User: The target is a CARD domain-containing protein from Mytilus: MLHTHQIQLQKNYMMFVHGVDCKTDIADHLYQSDVLSTDEKEEICNSALTELESNRILYHILFWKGEDAYTHLLEALKHGEYQDVATEMEKTELSDQEIQLCQIGKYNKV

The starting nanobody, numbered sequentially along its chain, is: DVQLQESGGGLVQAGGSLRLSCAASGSILNFVEVGWWRQAPGKEREFVARIEGPFLIELADSVKGRFTISIDSAENTLALQMNRLKPEDTAVYYCFAERAGKYWGQGTQVTVSS

Folding the sequences together gives this model.
């Protein structure tokens, strides 16, 4: 259960990182939802970062957040007019093996 | 300031193995990318391997099937397992890490003799 959202994030990494601008509505929504701290929002929204750089950092931050972070990300994407991205992430299926590995805590070997 | 320190370099015969380690002063898991680059004498520094995001592993074509990159989160180290070493792998190997900034180690020498 704890790792199922991480698998969904992992399977959609390239689509998210290359397809989104997180610096405005998404970052604001995640801050308002208490997913991002003030420092994290400021890091992501730094004008010296490209969209790609900001997306990579946001994705990395979210991966280590609590279980509700994925739900808030989906809501932020829909609010920011990225409904197609949110839908694709929601449609992401886990294999029976992936589900079983999450239940016994053996998924995500790095 | 982030500090990266490589270890495990040395002299090895062709066909042999070495394991490089990179220790970081902060948590290795805080970086959006970690990896290994190498520089042979008279050549430009070249990409070897990386881990991007928590999971995306990429290896240079010249080392695929021979090298493995991993993170040991318990020891807070990035590792490069190098098998079936060739003289062409002779280089200084640099640990690399990125978040907003880019950070490099001082390098460790790997020499592969025929």

Advisor: All structures and effects discussed here are computed predictions, untested by experiment.

User: Does mutating the binder's Glu33 to Ile and Ala100 to Ser weaken the interaction?

Advisor: No, the interaction is predicted to tighten. In CDR1, Glu33 forms a salt bridge with target Arg56, whereas Ile33 packs against that arginine. In CDR3, Ala100 only grazes target Glu43 and Ile57, while Ser100 hydrogen bonds to Glu43. Elsewhere, binder Lys102 gains a salt bridge to target Glu53, and binder Glu98 loses one to Arg56. Since the mutations arrive together, this comparison credits neither alone. The double mutant becomes the parent sequence.

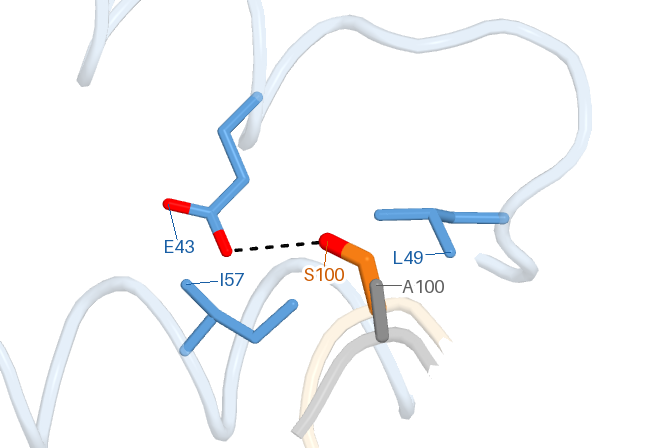
Ala100 to Ser is shown near Glu43, Leu49 and Ile57, with the old side chain gray, the new one orange and these target residues blue. Here and below, any dashes link polar atoms that lie close in one sampled model; the discussion ignores those that don't recur across predictions.

User: In what direction, if any, would Pro54 to Phe move binding?

Advisor: Upward, according to the prediction. Pro54 in CDR2 rests against target Phe63. The larger aromatic ring keeps that contact and also reaches target Tyr59, His60, Trp64 and Val110. The backbone of binder Gly53 gains a hydrogen bond to Tyr59, although the Lys102 salt bridge disappears. Covering this largely aromatic patch plausibly accounts for the gain, and Phe54 joins the parent sequence.

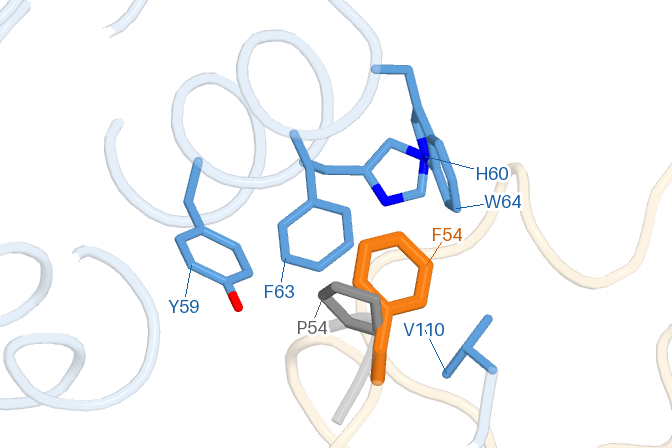
Pro54 to Phe is shown with target Tyr59, His60, Phe63, Trp64 and Val110.

User: Hypothetically, would Phe55 to Thr make binding worse or better?

Advisor: Neither, as modelled. Phe55 in CDR2 lies against target Gln10 and Tyr13, while the smaller Thr just brushes Gln10 and Lys109. The ring's packing therefore seems dispensable. The parent sequence keeps Phe55.

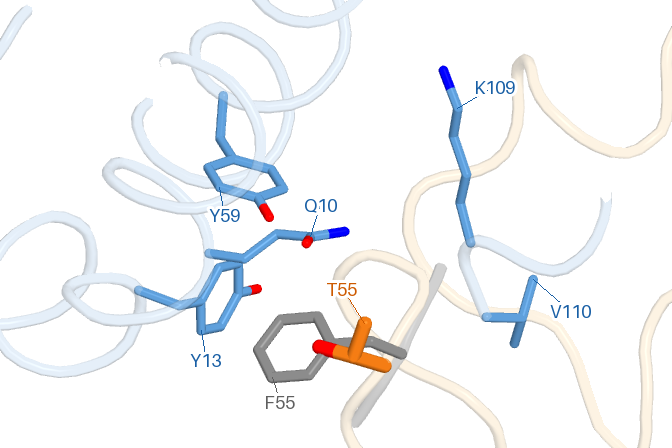
Phe55 to Thr is shown with target Gln10, Tyr13, Tyr59, Lys109 and Val110.

User: After Ser100 to Ala, how well does the nanobody bind?

Advisor: It is expected to bind about as well as before. The reversion removes the hydrogen bond to target Glu43, leaving only faint contact with Glu43, Leu49 and Ile57. That bond apparently adds little, which points to Ile33 as the likelier source of the first mutant's gain, though position 54 has changed since. Ser100 stays.

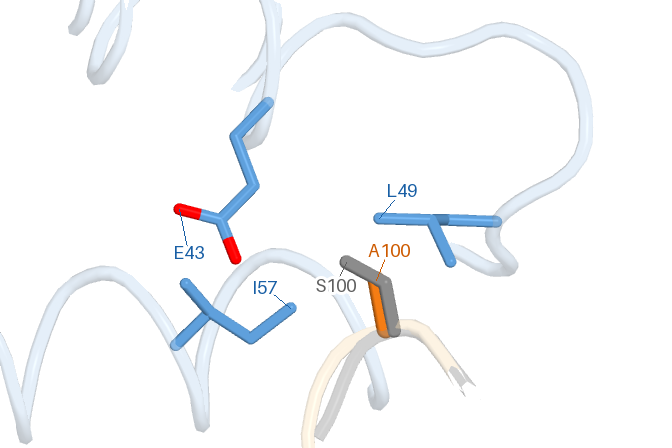
Ser100 to Ala is shown with target Glu43, Leu49 and Ile57.

User: Would the Leu56 to Lys mutant outcompete the parent sequence for the target?

Advisor: No, it is predicted to lose. Binder Leu56, in CDR2, packs against target Tyr13, whereas Lys contacts target Met14 instead. A nonpolar side chain beside the tyrosine ring probably suits this surface better than a charged one beside methionine. Leu56 is retained.

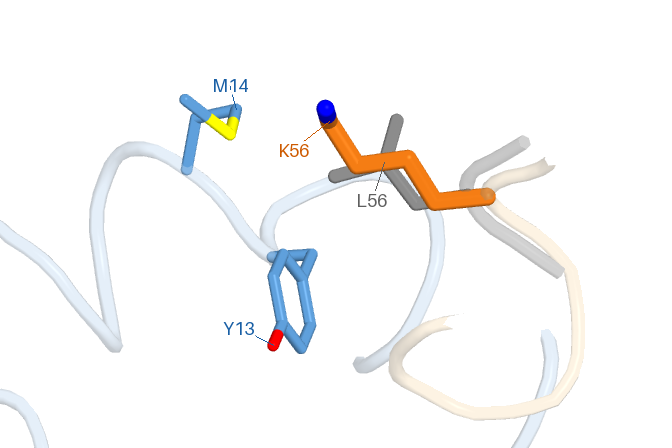
Leu56 to Lys is shown with target Tyr13 and Met14.

User: Is the Gly53 to Val mutant better, worse or the same at binding?

Advisor: Worse, in the prediction. Gly53 in CDR2 hydrogen bonds to target Tyr59 through its backbone. Val adds packing against target Tyr13, Arg56, Tyr59 and His60, but its binder neighbours change too: Phe54 loses Tyr59, and Phe55 picks up target Phe63. The branched side chain may be pushing the loop out of a better fit despite the added contacts. Gly53 stays.

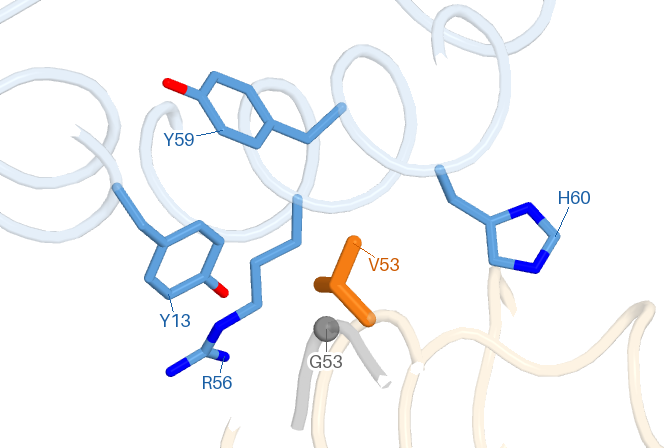
Gly53 to Val is shown with target Tyr13, Arg56, Tyr59 and His60.

User: Does Ser100 to Tyr weaken the interaction?

Advisor: Yes, it greatly weakens the predicted interaction. Like Ser, Tyr hydrogen bonds to target Glu43, and it adds packing against Glu43, Leu49 and Ile57. These contacts do not explain the loss. Since Ala and Ser both fit here, one possibility is that CDR3 accommodates a bulky ring poorly. The parent sequence keeps Ser100.

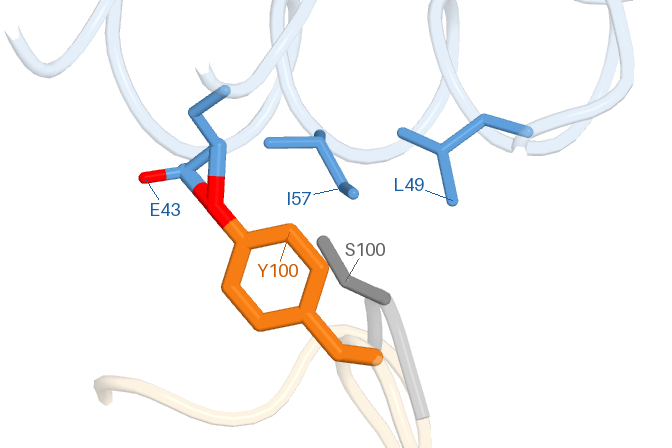
Ser100 to Tyr is shown with target Glu43, Leu49 and Ile57.

User: In what direction, if any, would Arg99 to Gln move binding?

Advisor: Sharply downward, as computed. Arg99 in CDR3 forms a salt bridge with target Glu43 and packs against both Glu43 and Ile57. With Gln, the binder has no reliable placement, so its new contacts are unknown. A shorter, neutral side chain cannot form that salt bridge, which may be the cause. Arg99 is retained.

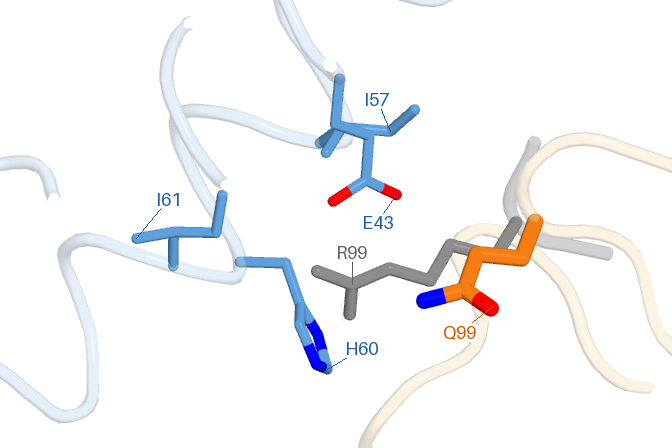
Arg99 to Gln is overlaid on the parent's pose, with target Glu43, Ile57, His60 and Ile61.

User: Hypothetically, would Phe54 to Leu make binding worse or better?

Advisor: Better, by prediction. Phe54 spans target Tyr59, His60, Phe63, Trp64 and Val110, while Leu keeps only His60 and Val110. The backbone hydrogen bond from binder Gly53 to Tyr59 also goes. The contacts alone cannot account for an improvement, though Leu may offer nonpolar bulk that fits more easily than a rigid ring. Leu54 enters the parent sequence.

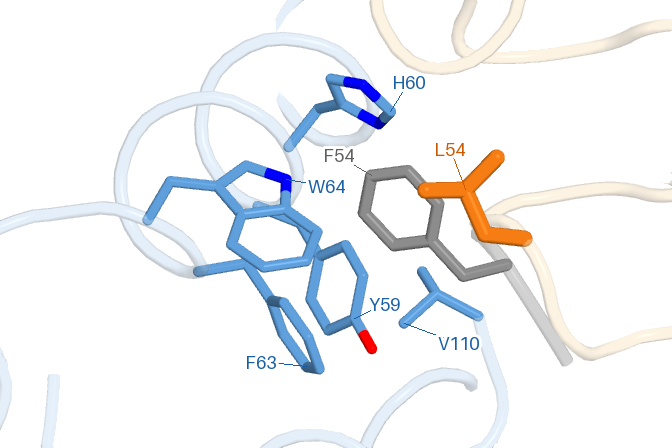
Phe54 to Leu is shown with target Tyr59, His60, Phe63, Trp64 and Val110.

User: After Gly53 to Asn, how well does the nanobody bind?

Advisor: It is expected to bind far less well. Gly53 now only skims target Tyr13 and Tyr59, and the Asn mutant yields no trustworthy arrangement of the complex. Together with the Val result, this suggests that the loop depends on glycine's small size or backbone freedom. Gly53 stays.

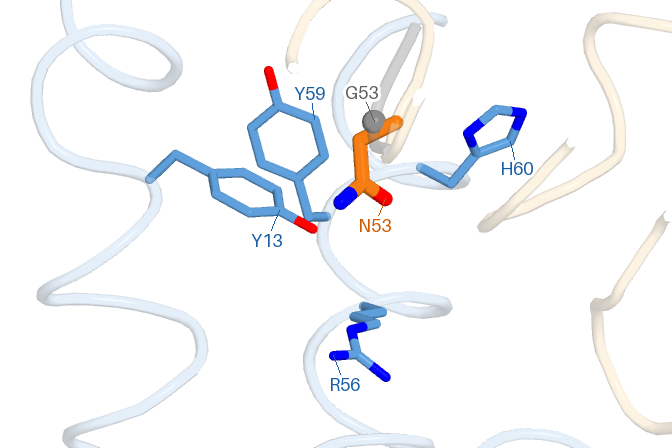
Gly53 to Asn is overlaid on the parent's pose, with target Tyr13, Arg56, Tyr59 and His60.

User: Would the Arg99 to Asn mutant outcompete the parent sequence?

Advisor: No, it is predicted to lose by a wide margin. Arg99 pairs with target Glu43 and leans on Ile57, while the mutant's contacts are too uncertain to describe. Asn is neutral and even shorter than Gln, so it probably lacks both the charge and the reach. The parent sequence is unchanged.

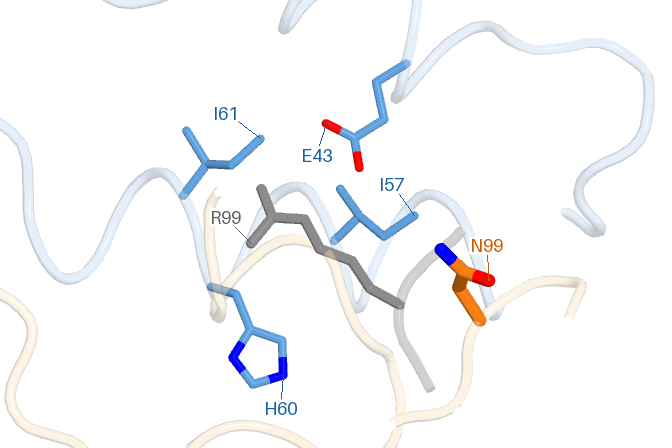
Arg99 to Asn is shown with target Glu43, Ile57, His60 and Ile61.

User: Is the Val32 to Arg mutant better, worse or the same at binding?

Advisor: Far worse, as modelled. Val32 in CDR1 nestles against target Arg56, Ile57 and His60, and the mutant cannot be placed with confidence. A long, positive side chain could crowd this spot and repel Arg56. Val32 is kept.

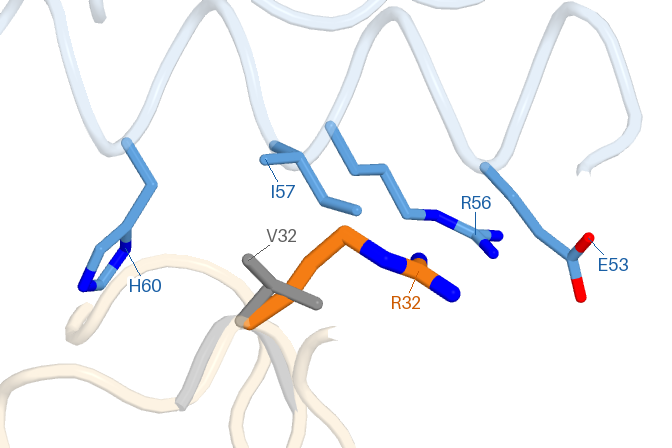
Val32 to Arg is overlaid on the parent's pose, with target Glu53, Arg56, Ile57 and His60.

User: Does combining Leu54 to Ser with Ser100 to Phe weaken the interaction?

Advisor: Yes, the computed interaction is much weaker. Ser54 hardly reaches target His60 and Val110, where Leu packs. Phe100 exchanges the hydrogen bond to target Glu43 for contact with Asn46 and Leu49, and binder Phe55 gains contact with target Lys109. Lost packing at 54 could be responsible, as could bulk at 100, echoing the Tyr mutant, but the effects cannot be separated. Neither mutation is carried forward.

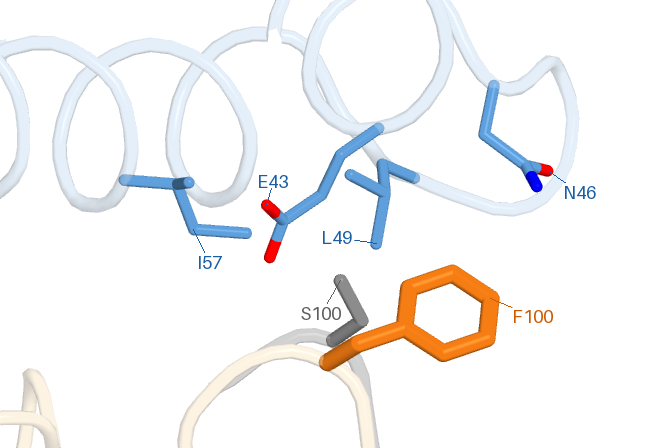
Ser100 to Phe is shown with target Glu43, Asn46, Leu49 and Ile57.

User: In what direction, if any, would Asn30 to Leu plus Phe31 to Thr move binding?

Advisor: Steeply downward, in the prediction. Both original CDR1 residues make only glancing contact with target His60, and the mutant's position on the target is unresolved. Such light contacts do not explain the drop. One or both residues may help shape the loop, and the parent sequence keeps both.

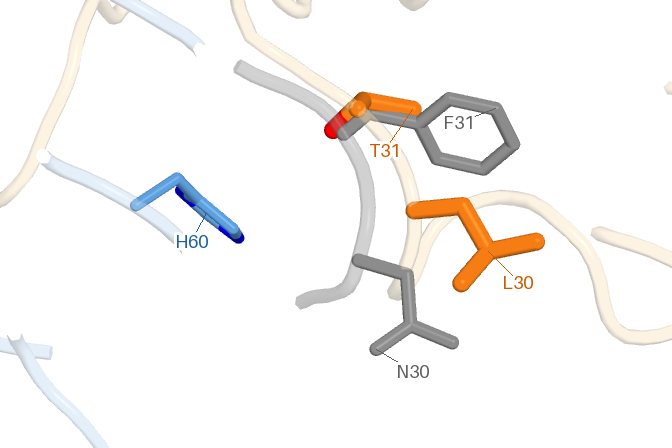
Asn30 to Leu and Phe31 to Thr are overlaid on the parent's pose, with target His60.

User: Hypothetically, would Leu29 to Ile make binding worse or better?

Advisor: Neither, as predicted binding stays about level. Both residues hydrogen bond to target His60 through the CDR1 backbone, so exchanging similar side chains plausibly matters little. Leu29 remains.

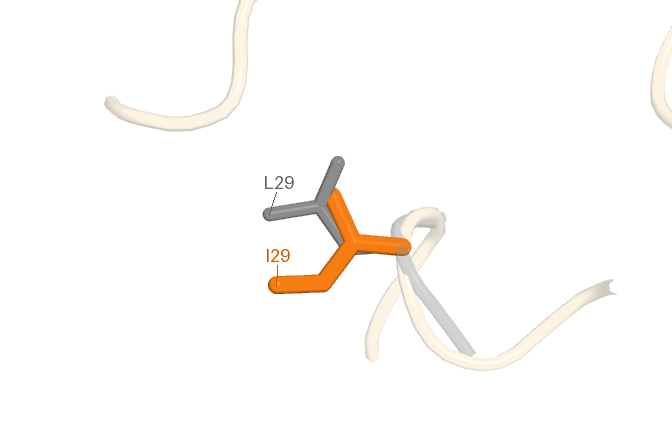
Leu29 to Ile is shown in close-up, with no target residue near enough to draw.

User: After Arg99 to Lys, how well does the nanobody bind?

Advisor: It is expected to bind much less well. Arg99 makes its salt bridge with target Glu43 and packs against Ile57, whereas the Lys mutant gives no dependable structure of the complex. Since Lys is also positive, charge alone seems insufficient. Arginine's reach and its flat guanidinium group, able to donate several hydrogen bonds, may be what Lys, Gln and Asn all lack. Arg99 stays.

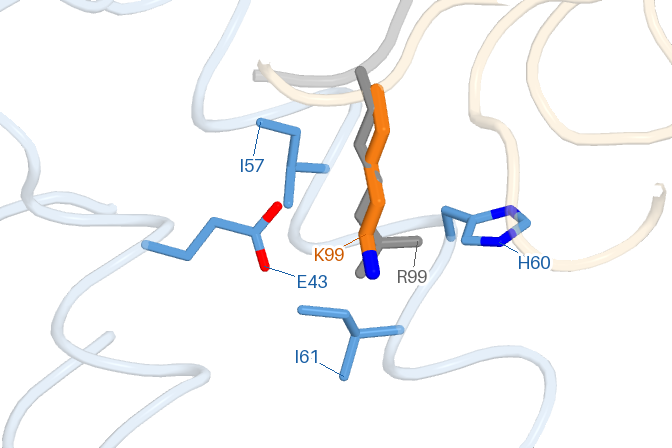
Arg99 to Lys is shown with target Glu43, Ile57, His60 and Ile61.

User: Which design comes out best overall?

Advisor: The one carrying Glu33 to Ile, Pro54 to Leu and Ala100 to Ser. It is predicted to bind far better than the starting nanobody, and its interface is modelled with confidence.

Its sequence is: DVQLQESGGGLVQAGGSLRLSCAASGSILNFVIVGWWRQAPGKEREFVARIEGLFLIELADSVKGRFTISIDSAENTLALQMNRLKPEDTAVYYCFAERSGKYWGQGTQVTVSS

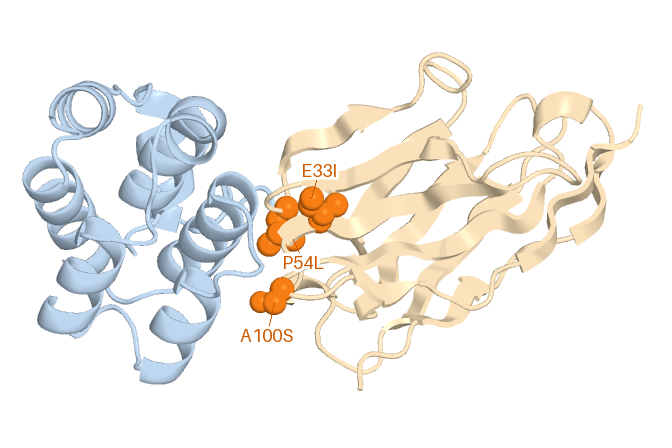
The whole final complex is shown with the target pale blue, the binder pale orange and the side chains that differ from the start as orange spheres.

User: What does this target want from a binder?

Advisor: The predictions favor compact nonpolar side chains against the target's helical surface around Arg56, Ile57 and His60. Binder Val32 and Ile33 supply these from CDR1. In CDR2, Leu54 covers target His60 and Val110 and is preferred to Phe, which in turn is preferred to Pro. Binder Leu56 is favored over Lys beside target Tyr13.

Among polar contacts, the clearest preference is for binder Arg99 opposite target Glu43. Binder Glu52 also pairs with target Arg56 and hydrogen bonds to Tyr13, and binder Lys102 pairs with target Glu53, though no mutant probes either position.

The predictions also favor keeping Gly53, the Asn30 and Phe31 pair, and a small residue such as Ser or Ala at binder position 100, while tolerating Ile at 29 and Thr at 55. They argue against adding a side chain like Val or Asn at 53, an aromatic ring at 100 or Arg at 32, and against replacing Arg99, even with Lys.